# Fitting a nanobody to a periplasmic heavy metal sensor

A tryptophan sits in a loop just ahead of a stretch rich in proline and glycine. This loop, together with other loops and nearby helices, forms the site considered here on a periplasmic heavy metal sensor from a Deltaproteobacteria bacterium, whose sequence may represent a single domain.

Target: MTHVSRATLIMVLMGWLAPAWAGPPDGMGGPGMMESGPPPGPPAFLKQVFPPKLVMEHQQEIGLRPAQVDAIKQAMHEAQQQLVDLQWRLDAESEALGKLLAADHVDEAAVLAKLGQVTAIEQQVKKVNFTLLVRIKNQLDSQQQEKLRALRPAHPFGPPGGPPP

Starting nanobody (VHH): EVQLVESGGGLVQAGGSLRLSCAASGFPLRNYTATWYRQAPGKEREWVAAIDTGGITSYADSVKGRFTISRDNSKNTVYLQMNSLKPEDTAVYYCNVANPLFIFLGDEYWGQGTQVTVSS

Predicted complex (target, then binder):
């Protein structure tokens, strides 16, 4: 089975999160953006939110109240449950798309319909992840957010800056 | 127990080859993107190569054409084949794996690193 559909889906989702994702090689319209190093950093809008790991690692430092901790843990749990289901559905639909593409004569209408189902699952994954980030941010007051900005590592979505060698 | 372990480092002459392995236990790698990083003494950690769950690879410019990342999901292992090694490739090499659907929930693992030393 070909891995094309899963790779495409992961690149779209990973476009904000992994060094292998930088968007098209031409970046800001320039092909040279990829020539001398890793992809550009995460999109600027991700600097406006706080990943759950950052928040939970600094609970004491930012003065997280028990009700906030409970709400964040609940949001994380709900996201995890949805993502487990979505991963299984994505695997199944991507496999089905691969089977349609494996035929010597490919049914265009069937492929495009299946692709639509795959893309809809990808959209749901993105929504679940953004819902999590929004719910976490909305639990934090302005002082807590300011403290987290000071604690944020230089590359929160790239190579770990945390564990010392 | 859940672990990610690098191996295959060592001392090699310039122009030589090494194959690094990144083996997972306690969880299946097939849903994880894998990335190799390296850190030379006195330098910041830098990205080297990545392979996604579908097998699509990408490389830093400094290693293109010399290094090849691959995966074998049946052995739960990711590899970095390093050919035409240069002294500037000397570093501790780290393996990272992350499930891209769960990236904000911390479904991510790091190895402890394996030393690669390239002598001239």
């Amino acid at each position: 089975m070909t891995h094309v559909s899963r790779a495409t889906l992961i690149m779209v989702l990973m476009g904000w999160l992994a060094p292998a994702w930088a968007g098209p090689p031409d970046g800001m319209g320039g092909p040279g953006m990829m020539e001398s190093g890793p992809p550009p950093g995460p999109p600027a809008f991700l600097k406006q939110v706080f990943p759950p790991k950052l928040v939970m690692e600094h609970q004491q430092e930012i003065g997280l109240r028990p009700a906030q901790v409970d709400a964040i843990k609940q949001a994380m749990h709900e996201a995890q449950q949805q993502l487990v289901d979505l991963q299984w559905r994505l695997d199944a639909e991507s496999e089905a798309l691969g089977k349609l593409l494996a035929a010597d004569h490919v049914d265009e209408a069937a492929v495009l319909a299946k692709l639509g189902q795959v893309t809809a699952i990808e959209q749901q994954v993105k929504k679940v992840n953004f819902t999590l980030l929004v719910r976490i941010k909305n639990q934090l007051d302005s002082q807590q957010q300011e403290k987290l900005r000071a604690l944020r590592p230089a590359h929160p979505f790239g190579p770990p800056g945390g564990p010392p060698p | 127990e859940v672990q990610l372990v690098e191996s295959g480092g060592g001392l090699v002459q310039a122009g030589g080859s090494l194959r690094l392995s990144c083996a997972a236990s306690g969880f299946p790698l097939r849903n994880y993107t894998a990335t190799w990083y390296r850190q030379a003494p006195g330098k910041e950690r830098e990205w080297v190569a990545a392979i996604d769950t579908g097998g699509i690879t990408s490389y830093a410019d400094s290693v293109k054409g010399r290094f090849t990342i691959s995966r074998d999901n049946s052995k739960n292992t990711v590899y970095l084949q390093m050919n035409s090694l240069k002294p500037e490739d000397t570093a501790v090499y780290y393996c990272n794996v992350a499930n891209p659907l769960f990236i904000f929930l911390g479904d991510e693992y790091w190895g402890q690193g394996t030393q690669v030393t390239v002598s001239s």

All structures and changes in binding are computed, and none is confirmed by measurement. Numbering runs sequentially along each chain, without an antibody scheme. Each step makes one replacement in the parent, the best nanobody so far.

## Step 1

Problem: Make a call on S58->F in CDR2: keep, cut, or indifferent?

Solution: Indifferent; predicted binding is flat. Neither serine nor phenylalanine makes lasting contact with the target, although the binder's placement shifts. The larger ring apparently finds nothing to hold, and S58 stays.

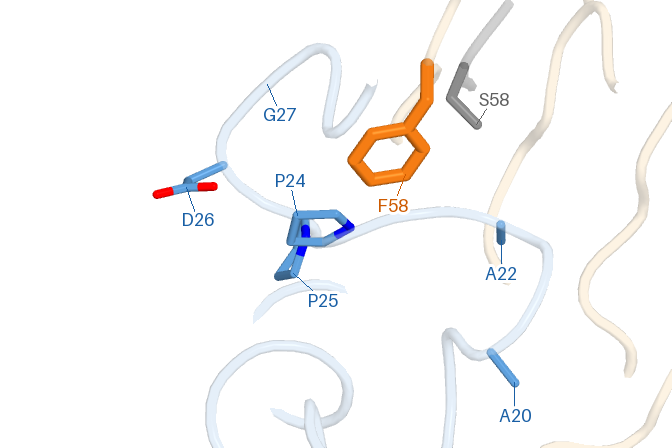
S58->F near target A22, P24 and P25, with the old side chain gray, the new one orange and target residues blue. Throughout, dashed lines are the polar contacts of just the one model drawn; only those that persist from model to model count as bonds in the text.

## Step 2

Problem: Predict the consequence of I103->P in CDR3 for target engagement.

Solution: Probably stronger engagement. The isoleucine lies against target L17, whereas the proline meets target N129 as the binder repositions. Proline restricts the backbone and may hold CDR3 in a shape that suits the site. This design becomes the parent.

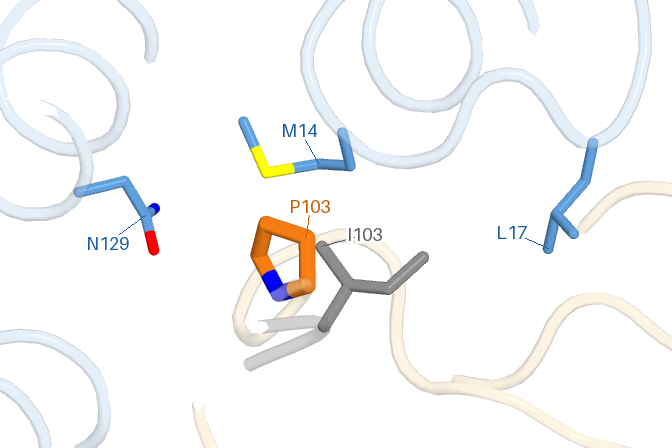
I103->P with target M14, L17 and N129.

## Step 3

Problem: Is predicted binding worse or better with E108->F in CDR3?

Solution: Worse. The glutamate has no stable partner on the target. The phenylalanine reaches target P160, and in the altered pose binder F104 gains target W21 and F157. These added contacts do not explain the decline. The parent keeps E108.

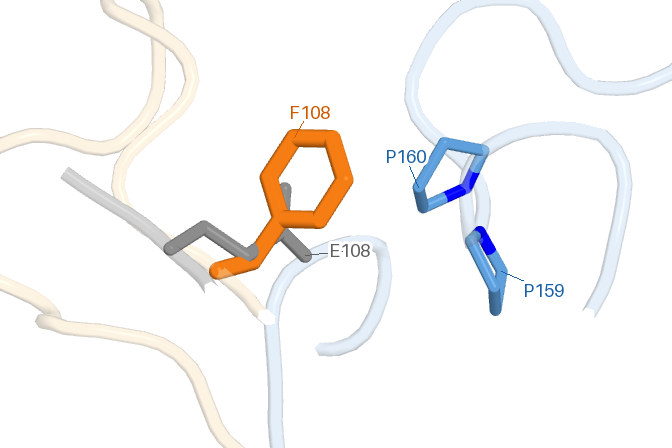
E108->F with target P159 and P160.

## Step 4

Problem: Does F102->H in CDR3 weaken binding?

Solution: Yes, it is predicted to do so sharply. The phenylalanine rests on target Q80, L83 and V84, a largely nonpolar patch of helix. With histidine, no reliable complex emerges. Its smaller, more polar ring may be a poor cover for that surface, and F102 is retained.

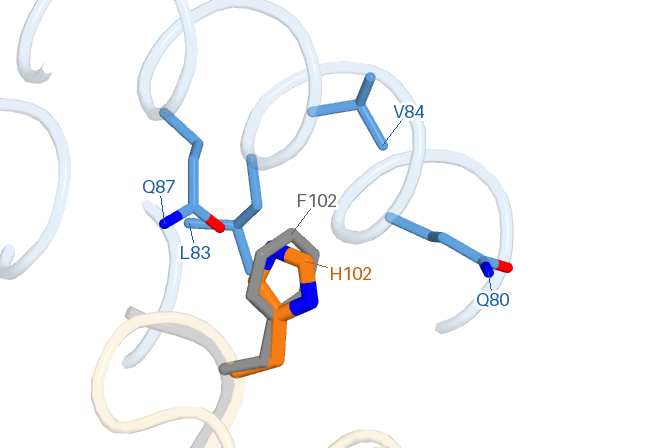
F102->H with target Q80, L83, V84 and Q87.

## Step 5

Problem: Does F102->L undermine what the parent already does well against the target?

Solution: Yes, it severely undermines predicted binding. Leucine is hydrophobic, yet it too leaves the binder's placement uncertain. Taken with histidine, this suggests that neither a ring nor nonpolar character is enough alone: the patch around target L83 and V84 seems to need phenylalanine's broad, nonpolar face. The parent stands.

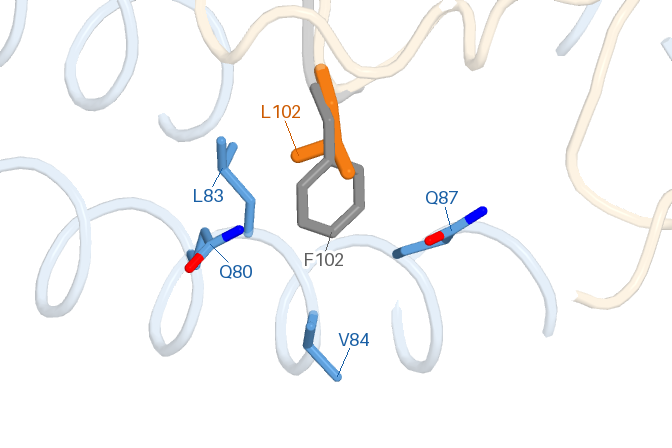
F102->L with target Q80, L83, V84 and Q87.

## Step 6

Problem: What is your call on D52->N in CDR2: keep, cut, or indifferent?

Solution: Indifferent; modelled binding holds level. The replacement removes a negative charge while preserving size. The pose changes, but neither side chain engages the target consistently, so the charge seems to matter little. D52 remains.

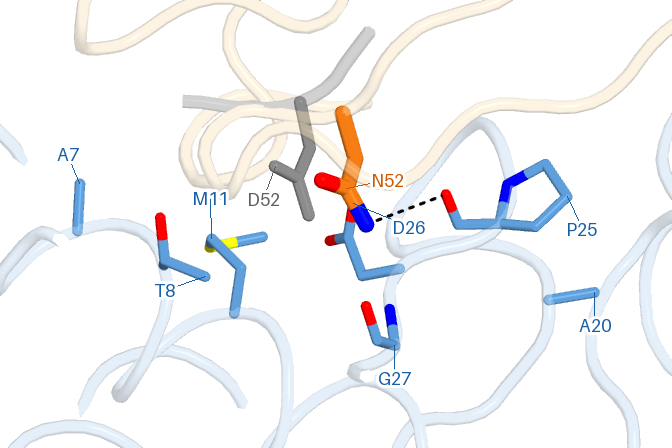
D52->N near target M11, A20 and P25.

## Step 7

Problem: Predict how D52->E affects target engagement.

Solution: Probably no change in engagement. Glutamate keeps the charge and reaches one carbon farther, touching target M11 in an adjusted pose where aspartate has no firm contact. That touch brings no evident gain, and the parent is unchanged.

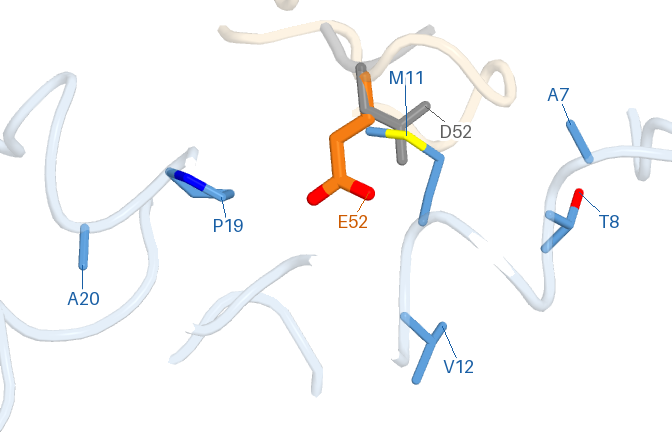
D52->E with target T8, M11 and V12.

## Step 8

Problem: Is binding expected to be worse or better with L101->N in CDR3?

Solution: Worse. The leucine nestles against target Q87, L90 and V125, while its backbone hydrogen-bonds to target N129. Asparagine keeps V125 and forms a hydrogen bond to Q87, but loses L90 and the backbone bond. The binder moves, bringing its F104 against target W21.

The new polar bond probably cannot repay the lost backbone bond and the cost of placing an amide in nonpolar surroundings. The replacement is dropped.

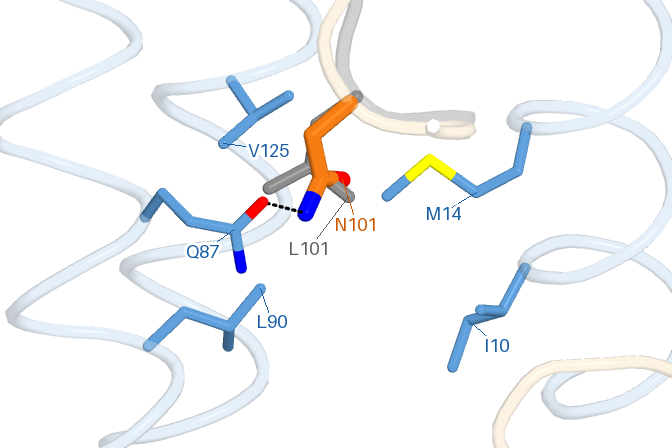
L101->N with target Q87, L90 and V125.

## Step 9

Problem: Does N99->S in CDR3 weaken binding?

Solution: Yes, the predicted loss is large. The asparagine hydrogen-bonds to target Q87, and with serine the complex cannot be placed with confidence. Serine can form hydrogen bonds too, but may be too short to make this one. N99 stays.

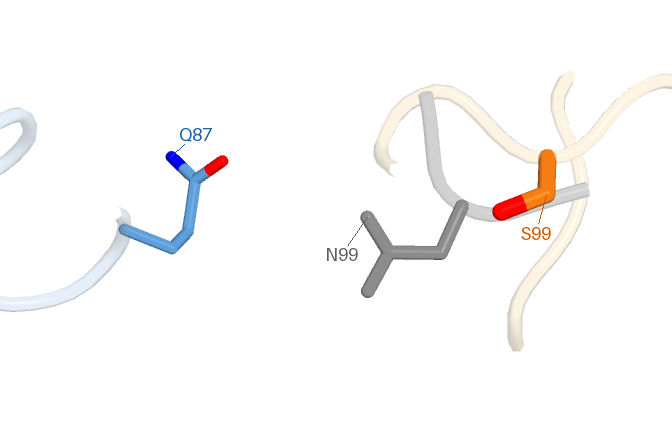
N99->S with target Q87.

## Step 10

Problem: Does P100->L in CDR3 undermine the parent's hold on the target?

Solution: Yes, it greatly undermines the modelled hold. The proline only grazes target M14, yet the leucine variant has no dependable pose. So faint a contact hardly explains the loss, which suggests that proline matters for the loop's shape. It is retained.

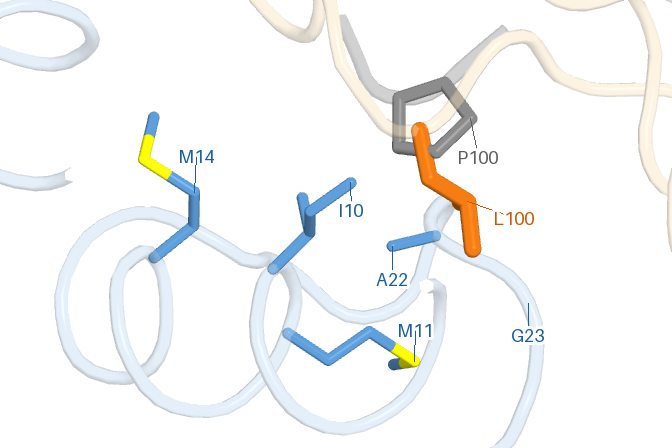
P100->L near target M11, M14 and A22.

## Step 11

Problem: Make a call on N31->R in CDR1: keep, cut, or indifferent?

Solution: Keep; predicted binding improves. The asparagine leans on target Q87. Arginine preserves that contact and adds a salt bridge to target D91, one helical turn along. The pose also adjusts, and binder F104 gains target W21.

That tryptophan contact also appears in the unfavorable steps 3 and 8, so the charge pairing is the likelier source of the gain. The new parent carries R31 and P103.

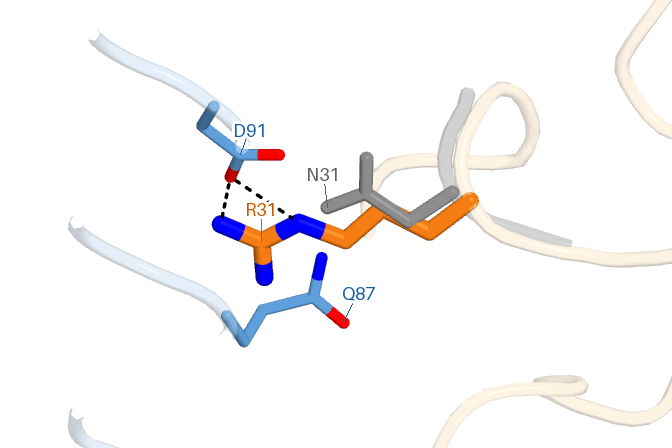
N31->R with target Q87 and D91.

## Step 12

Problem: Predict the consequence of F104->N in CDR3 for target engagement.

Solution: Probably much weaker engagement. The phenylalanine sits among target W21, P51, P52, N129 and L133, mostly rings and nonpolar side chains. The asparagine variant yields no trustworthy arrangement, plausibly because a small amide cannot fill that space. F104 stays.

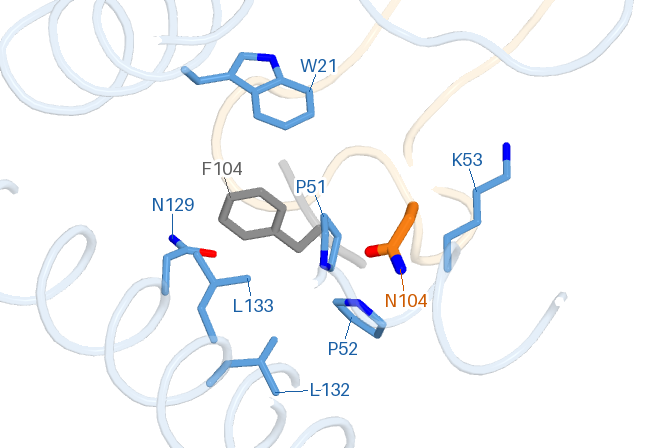
F104->N laid onto the parent's pose, with target W21, P51, P52, N129 and L133.

## Step 13

Problem: Is computed binding worse or better with L101->V?

Solution: Better. Valine gives up leucine's contacts with target M14 and L90 and picks up L83, while keeping Q87, V125 and the backbone hydrogen bond to N129. As the binder resettles, its R45 meets target G162 and its D52 leaves target M11.

Both valine and the asparagine of step 8 lose L90, so that contact looks dispensable. Staying nonpolar and preserving the backbone bond seem to matter more, and the compact valine may fit more snugly. V101 joins R31 and P103 in the parent.

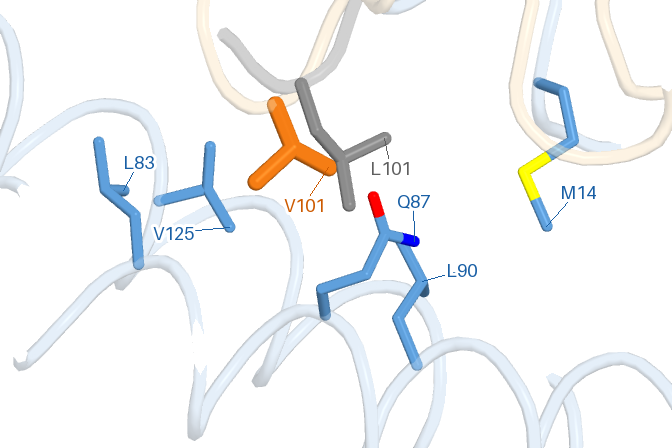
L101->V with target L83, Q87, L90 and V125.

## Step 14

Problem: Does F104->Y weaken binding?

Solution: Yes, it does in the model. Tyrosine keeps target P52, N129 and L133 and adds L17 and P51, but loses W21. In the shifted complex, binder D52 returns to target M11. The added hydroxyl may be awkward in this mostly nonpolar space, in keeping with the poor result for asparagine. The parent keeps F104.

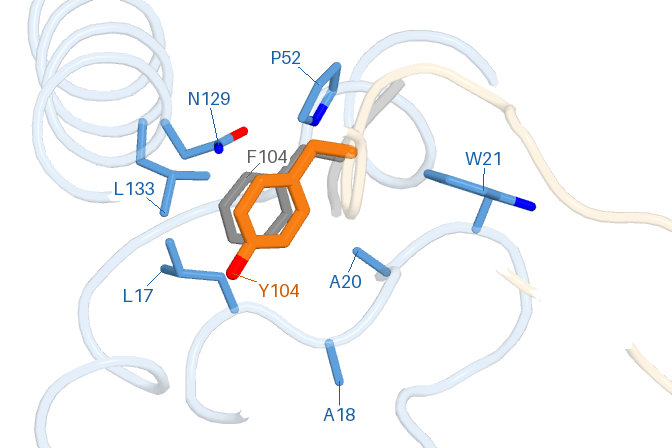
F104->Y with target L17, W21, P52, N129 and L133.

## Step 15

Problem: Does P100->V undermine what the parent already does well?

Solution: Yes, it heavily undermines predicted binding. Proline only brushes target W21, A22 and V125, and valine makes equally faint contact with M14 and W21. The binder shifts, its Y37 gaining target G158 and its F102 gaining target Q87.

The contacts do not account for so large a drop. Since leucine also fares badly here, proline's backbone constraint is the likely missing ingredient. P100 stays.

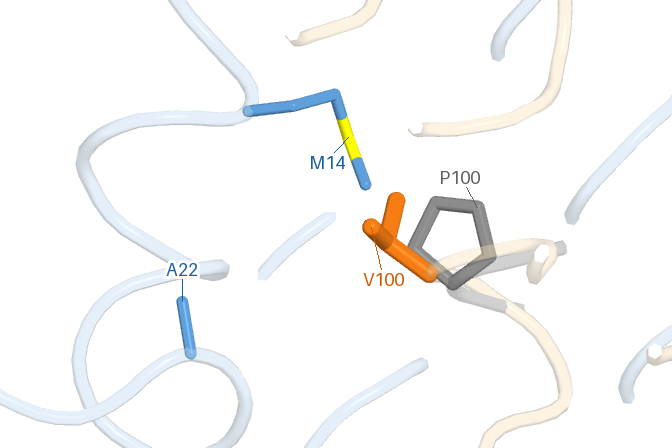
P100->V near target M14 and A22.

## What this target wants

The best design comes from step 13 and carries N31->R, L101->V and I103->P. It is predicted to bind far better than the starting nanobody, with moderate confidence in the modelled interface.

Final nanobody: EVQLVESGGGLVQAGGSLRLSCAASGFPLRRYTATWYRQAPGKEREWVAAIDTGGITSYADSVKGRFTISRDNSKNTVYLQMNSLKPEDTAVYYCNVANPVFPFLGDEYWGQGTQVTVSS

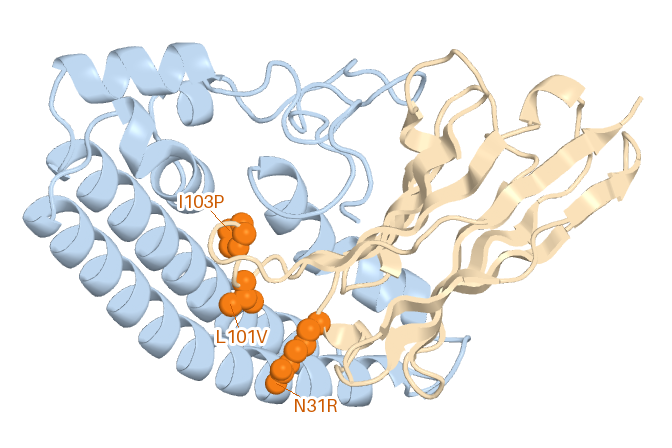
The final complex, with the target pale blue, the binder pale orange and side chains that differ from the start as orange spheres.

The predictions favor an interface built on a mostly nonpolar CDR3. They prefer phenylalanine at binder position 102, against target L83 and V84, and at 104, among target W21, P52, N129 and L133. Position 101 does best with a compact hydrophobic side chain and its backbone bonded to target N129. Prolines are favored at 100 and 103, probably for loop shape.

The favored polar residues have specific partners: binder N99 hydrogen-bonds to target Q87, and binder R31 pairs with target D91, as does the unchanged R30. Binder L105 covers target M76, A79, Q80 and L132, while framework R45, W47, Y94 and W110 meet the target's proline-rich loops. No replacement tests R30, L105 or these framework residues.

The predictions argue against polar side chains at 101, 102 and 104, leucine at 102, a shorter side chain at 99, loss of proline at 100 and phenylalanine at 108. The replacements tried at 52 and 58 make little difference. An added contact alone is a poor guide; the predictions favor side chains that suit their partners and appear to preserve the shape of CDR3.